Researcher: The target is a DUF6431 domain-containing protein from Moorella, or possibly one domain of it: MQLIFYTTVSPEEYCRQGKNFPFPKLDYCPNCRIKVPPQKHGFFDRNAITADFSGRILIRRYYCQYCHTTFSYLPSFCLPHFQYWLE

The starting minibinder is: GEEEEEEIKKLFEEIKELAEKKGFAIGINIISPYEKIGGKKIYFNFVVAASSKREKKLHKFVEKQFKKLLKNITLETIKKFHKKILEFIKSQ

Predicted starting complex, target first:
Amino acid sequence: MQLIFYTTVSPEEYCRQGKNFPFPKLDYCPNCRIKVPPQKHGFFDRNAITADFSGRILIRRYYCQYCHTTFSYLPSFCLPHFQYWLE
Amino acid sequence: GEEEEEEIKKLFEEIKELAEKKGFAIGINIISPYEKIGGKKIYFNFVVAASSKREKKLHKFVEKQFKKLLKNITLETIKKFHKKILEFIKSQ
């Protein structure tokens, strides 16, 4: 299951923070609605190519043990039609 | 300052509470301007589920407002962004 992750942090800063990036957490499972926050479930990497950035990025994953669903945080700067903040 | 940050935190809690009541899944955190990420600028992160038809509608609205925010990121435009999201959720 893919969640859209909107951030004002630049793609370069996102990559620099790596696994230490402060990802927002959900207070409950977005699939089954149980009020148990999904657990951290590692990362996977992929290529990201935008107008202003090209490189490998980490995609944060979370897991709900009750509905067995994995959630991926897709950064907004990977979406088409976004103009990214460059500071 | 501390005063503006507390106002934004209250707004975030209001959005999260209403979203839960309306059946939306939203996660928000603020990256303090006093942290090393991005220097002295105020940053935030906003995650939204987009799997249901209702959630896709919310996602499209958030996307539209976020594109406007990216043109000029200030404390005032960040507040305006979140207030518009809150108003949208209220209307749902």

Modeller: Everything said here about structures and binding comes from computational prediction, not measurement.

Researcher: What happens with A25V/E35I in the binder?

Modeller: It is a better predicted binder and becomes the parent sequence. In a binder loop, A25 touches the target's Y28 and P30, and the larger valine also reaches L26, plausibly filling out a hydrophobic patch. Loop position 35 makes no steady contact before or after, but the swaps come together, so neither gets sole credit.

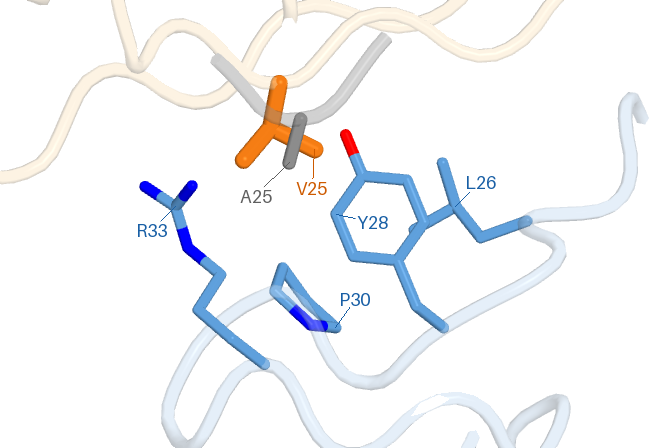
A25V beside target L26, Y28, P30 and R33, with the old side chain gray, the new one orange and the target blue. The close-ups each come from a single predicted structure, whose polar contacts are dashed; the text goes by what most predictions agree on, which may be fewer bonds.

Researcher: How does Y34N/V62Y compare?

Modeller: It is inferior by the score. Loop position 34 has no lasting contact either way, and position 62, in the binder's second helix, still leans on the target's Y6. Tyrosine may be too bulky there, though the contacts don't show why.

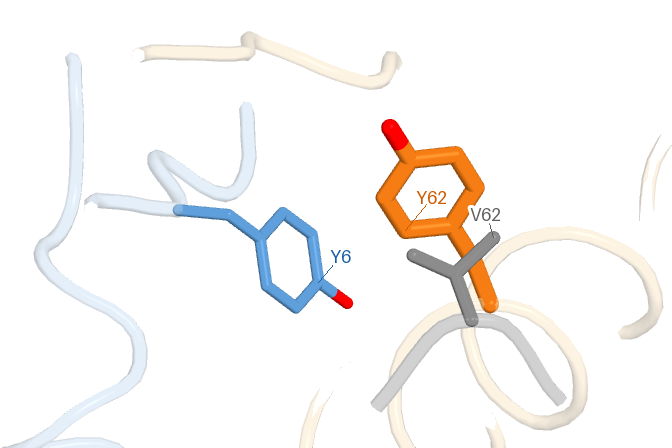
V62Y beside target Y6.

Researcher: And F24Y/V47I?

Modeller: The score is about level, so the parent sequence stays. The binder's loop residue 24 gives up a faint touch on target Y28 and R33. In the binder's second strand, I47 meets the same target residues as valine: L3, F5, P24, L26 and Y73. This hydrophobic site seems to accept an extra carbon.

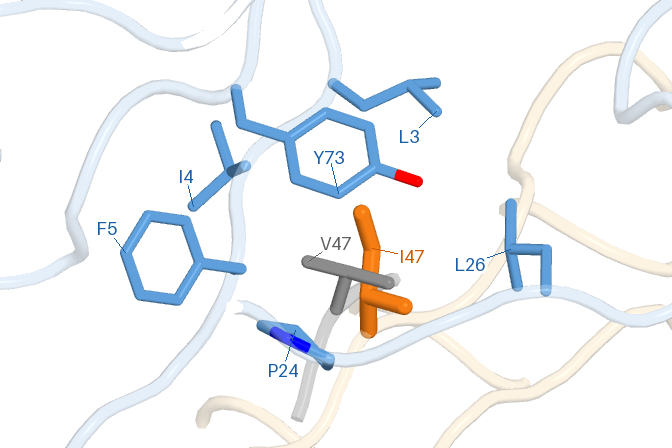
V47I among target L3, I4, F5, P24, L26 and Y73.

Researcher: What about Y34D/I35A?

Modeller: Predicted binding is essentially unchanged, and the swaps are not kept. Neither loop position holds the target steadily, before or after, which may explain the tolerance for such different chemistry.

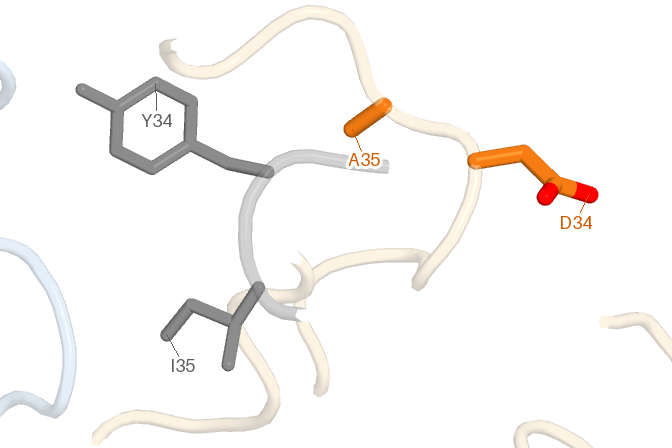
Y34D/I35A with the old binder laid onto the new pose, and no target residue near enough to draw.

Researcher: Where does F44L/A50L land?

Modeller: It is a poorer predicted binder. In the second strand, L44 retains phenylalanine's backbone hydrogen bonds and side-chain contact with target T8. Loop residue 50 still touches target I4. With the same partners throughout, the contacts leave the drop unexplained.

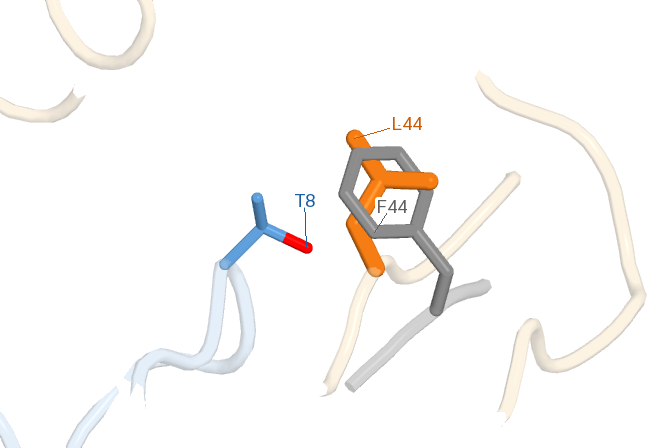
F44L beside target T8.

Researcher: What does V25Q/V48Y do?

Modeller: It is far inferior by the score. The binder's polar Q25 keeps target Y28 but loses L26 and P30. In the second strand, Y48 still touches target Y6 but lacks valine's backbone hydrogen bonding with I4. The large ring may pry the paired strands apart, and either loss could matter.

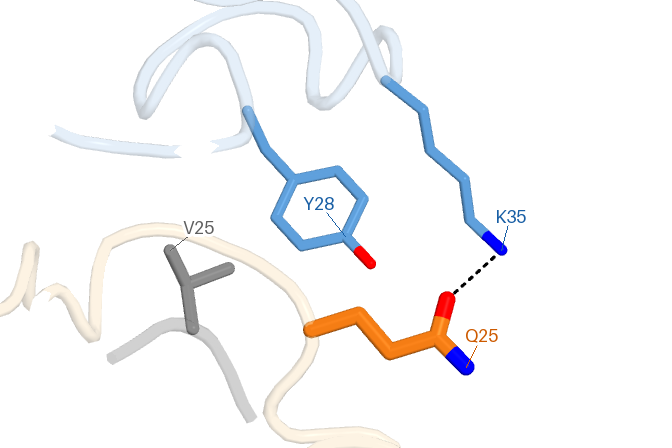
V25Q near target Y28 and K35, with the old binder laid onto the new pose.

Researcher: How does E20K/I26P fare?

Modeller: This is a much poorer predicted binder, with no reliable placement on the target. In the parent sequence, E20 of the first helix rests against target Y28, and I26 of the first strand grazes L26 and Y28. Lysine reverses a charge and proline removes a backbone hydrogen-bond donor, so either might be disruptive.

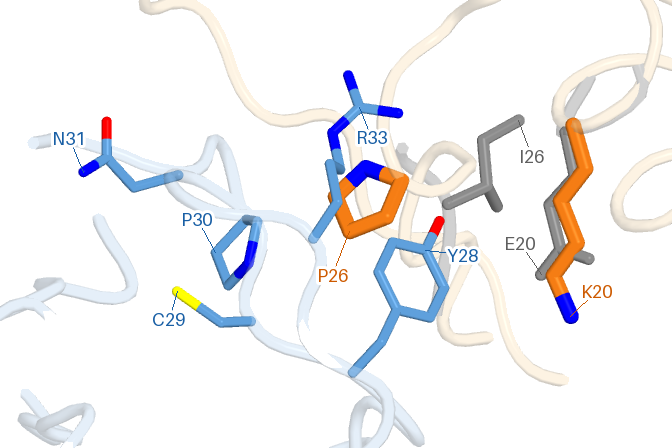
I26P/E20K laid onto the earlier design's pose, near target Y28, C29, P30, N31 and R33.

Researcher: What comes of N45L/V48M?

Modeller: By the score, it is far inferior. N45, in the binder's second strand, nestles against target F5, F21 and P24 while hydrogen bonding to T7 and the backbone of P22. Leucine keeps the greasy contacts but can make neither bond, and binder N29 also loses its bond to P22. M48 preserves valine's contacts, so I suspect the lost polar network.

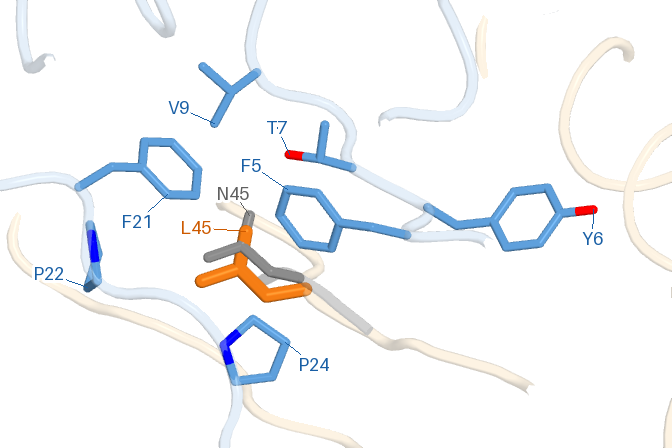
N45L among target F5, Y6, T7, V9, F21, P22 and P24.

Researcher: And V25A/F66M?

Modeller: The result is a poorer predicted binder. Back at alanine, binder position 25 loses target L26, though it gains a backbone hydrogen bond to Y28. In the second helix, F66 spans target Y6, T7 and T8, whereas methionine reaches only Y6. Both swaps shrink the covered surface, a likely cost.

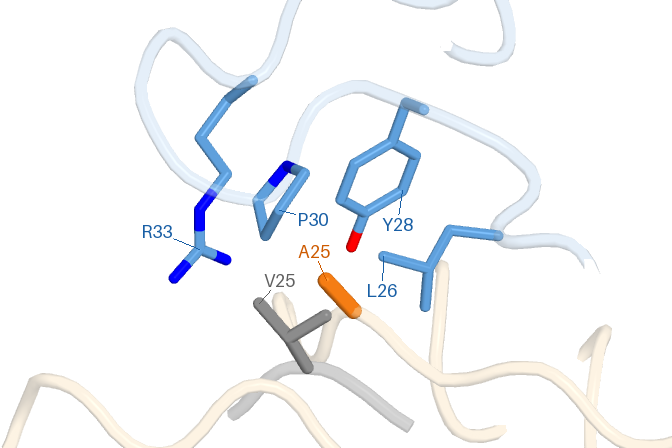
V25A beside target L26, Y28, P30 and R33.

Researcher: How does N45Y/F46L turn out?

Modeller: It is inferior by a wide margin in the score. The binder's Y45 still bonds to the backbone of target P22 but not to T7, and binder N29 loses hold of P22 and P24, perhaps crowded out by the ring. Next along the strand, L46 keeps its backbone pairing with target Y6 but loses the side-chain contact.

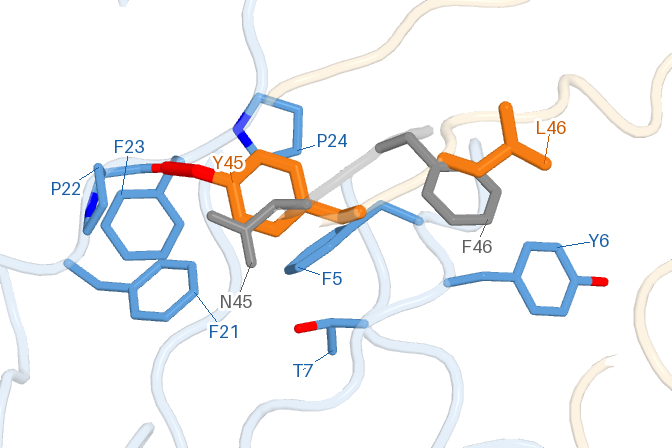
N45Y/F46L among target F5, Y6, T7, F21, P22, F23 and P24.

Researcher: What about N29F/E55N?

Modeller: It is a far poorer predicted binder, and its position on the target is uncertain. N29, in the binder's first strand, had touched target P24 and hydrogen bonded to the backbone of P22, a bond phenylalanine's side chain cannot make. E55, in the second helix, only brushed target R33, so N29F is the likelier cause.

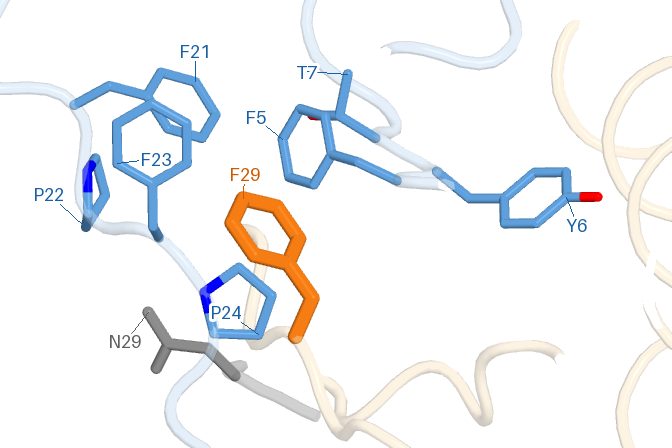
N29F laid onto the earlier design's pose, near target F5, Y6, T7, F21, P22, F23 and P24.

Researcher: What does F24W/A50L give?

Modeller: It comes out far inferior by the score. The binder's W24 gains a backbone hydrogen bond to target Y28, and L50 still meets I4. Binder E20 now lies near target D27, a possible repulsion, but that also occurs harmlessly with F24Y/V47I. Both trials containing A50L fall behind, hinting that leucine fits poorly, though neither isolates it.

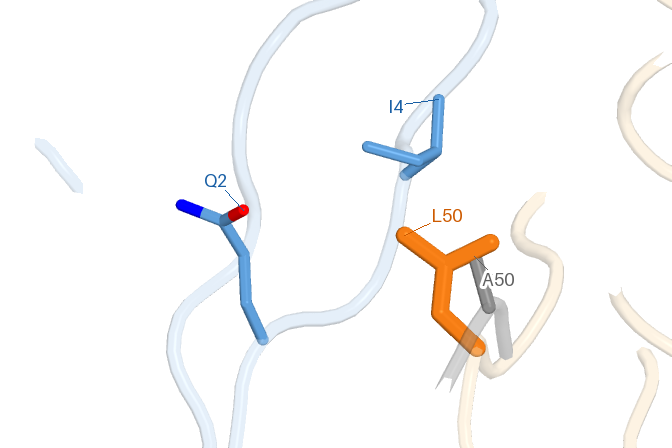
A50L beside target Q2 and I4.

Researcher: And N29Q/F46N?

Modeller: That is a much poorer predicted binder. The binder's Q29 touches target P22 and P24 but loses the hydrogen bond, suggesting that the amide's reach matters. N46 keeps its backbone pairing with target Y6, yet this small polar side chain no longer lies against the ring.

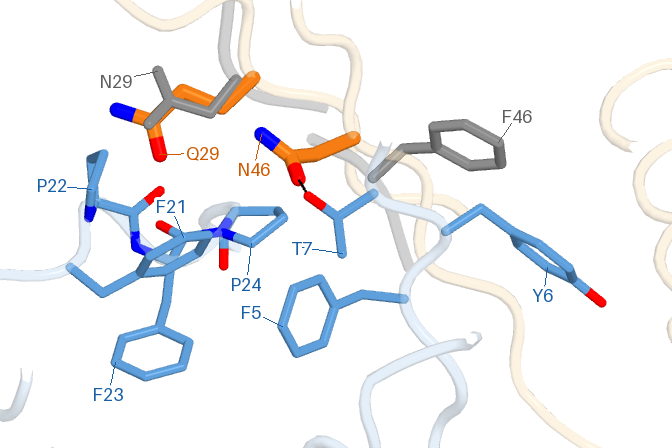
F46N/N29Q among target F5, Y6, T7, F21, P22, F23 and P24.

Researcher: How does V48L/A49L do?

Modeller: It is superior by the score and becomes the parent sequence. The binder's L48 preserves the backbone pairing with target I4 and the contact with Y6. Just past the strand, A49 only skimmed the target's first three residues, while leucine settles against M1 and L3. That added hydrophobic contact may drive the gain, though the swaps aren't separated.

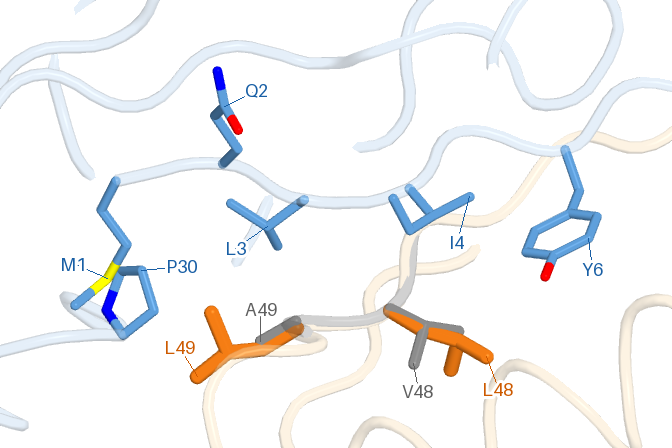
V48L/A49L beside target M1, Q2, L3, I4, Y6 and P30.

Researcher: What happens with V47I/V62R?

Modeller: It is a far poorer predicted binder, with no dependable docked structure. The binder's V47 had contacted target L3, F5, P24 and Y73, and V62 had contacted Y6. Since V47I was tolerated earlier, albeit in another background, suspicion falls on arginine, long and charged in a place that valine filled.

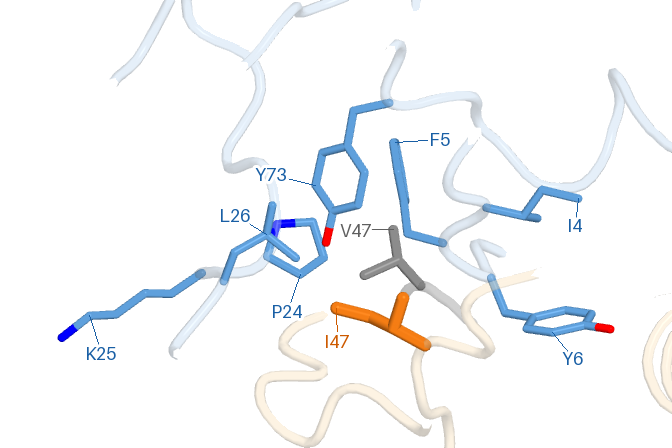
V47I among target I4, F5, Y6, P24, K25, L26 and Y73.

Researcher: Where does G27E/I42V fall?

Modeller: By the score it is greatly inferior. In the binder's first strand, glycine scarcely met the target. Glutamate contacts target K25 and L26 and bonds to the backbone of D27, but brings its negative charge close to that aspartate. Loop residue V42 gains a backbone bond to target T8, while binder N45 loses its bond to P22. Repulsion or crowding may outweigh the new contacts.

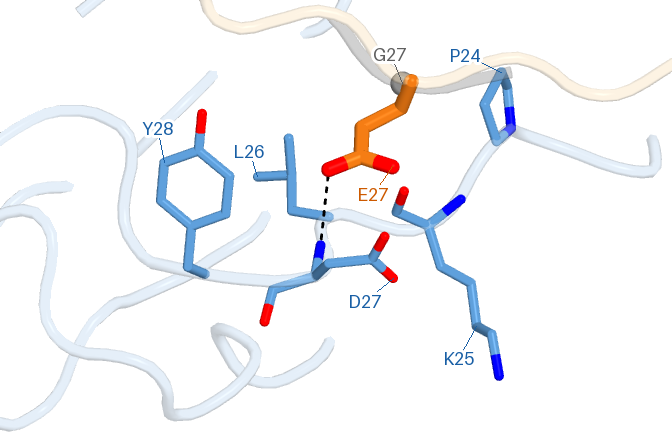
G27E beside target P24, K25, L26, D27 and Y28.

Researcher: And F46L/H59A?

Modeller: This is a better predicted binder, and both swaps are kept. Here the binder's L46 retains both backbone pairing and side-chain contact with target Y6. In the second helix, A59 gives up histidine's contact with target I4 and its side-chain bond to Y6, keeping the backbone one. Binder L48 now reaches I4, perhaps using the freed room. F46L also appeared in the N45Y trial, which points to tyrosine as the main trouble there.

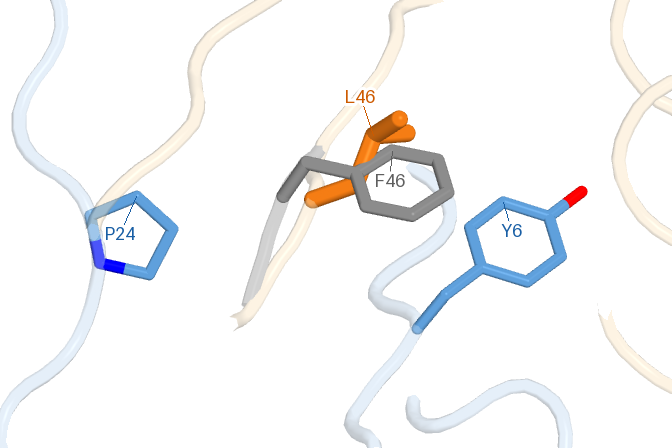
F46L beside target Y6 and P24.

Researcher: Which design is best overall?

Modeller: The one carrying A25V/E35I/F46L/V48L/A49L/H59A. It is a far better predicted binder than the start, with a confidently modelled interface: GEEEEEEIKKLFEEIKELAEKKGFVIGINIISPYIKIGGKKIYFNLVLLASSKREKKLAKFVEKQFKKLLKNITLETIKKFHKKILEFIKSQ

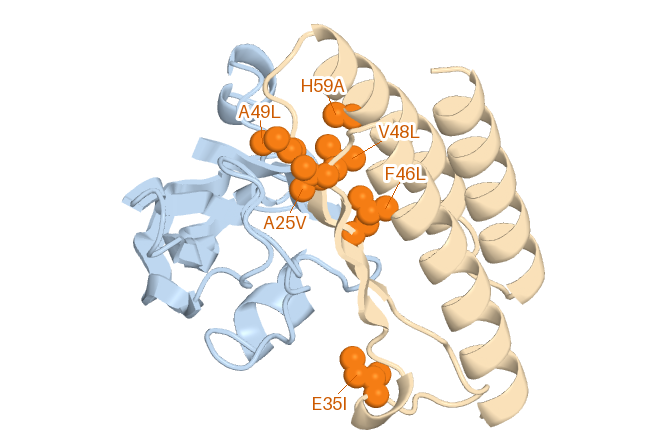
The final complex, with the target pale blue, the binder pale orange and side chains that differ from the start as orange spheres.

Researcher: So what does this target want from a binder?

Modeller: The predictions favor a strand, binder positions 44 to 48, that pairs its backbone with target T8, Y6 and I4 and carries mostly hydrophobic side chains: phenylalanine at 44, valine or isoleucine at 47, and leucine at 46 and 48, extended by leucine at 49. They favor asparagines at binder 29 and 45 for hydrogen bonds to target P22 and, from 45, T7. Around these, the best design has V25 on the target's L26, Y28 and P30, V62 and F66 against Y6, and alanines at 50 and 59. Binder 34 and 35 look more permissive.

As the swaps came in pairs, the cautions are inferences. Avoid replacing either asparagine, putting tyrosine at 48, bulk or charge at 62, leucine at 50, proline in the first strand, polar side chains at 25 or 46, or an acid at 27 beside the target's D27.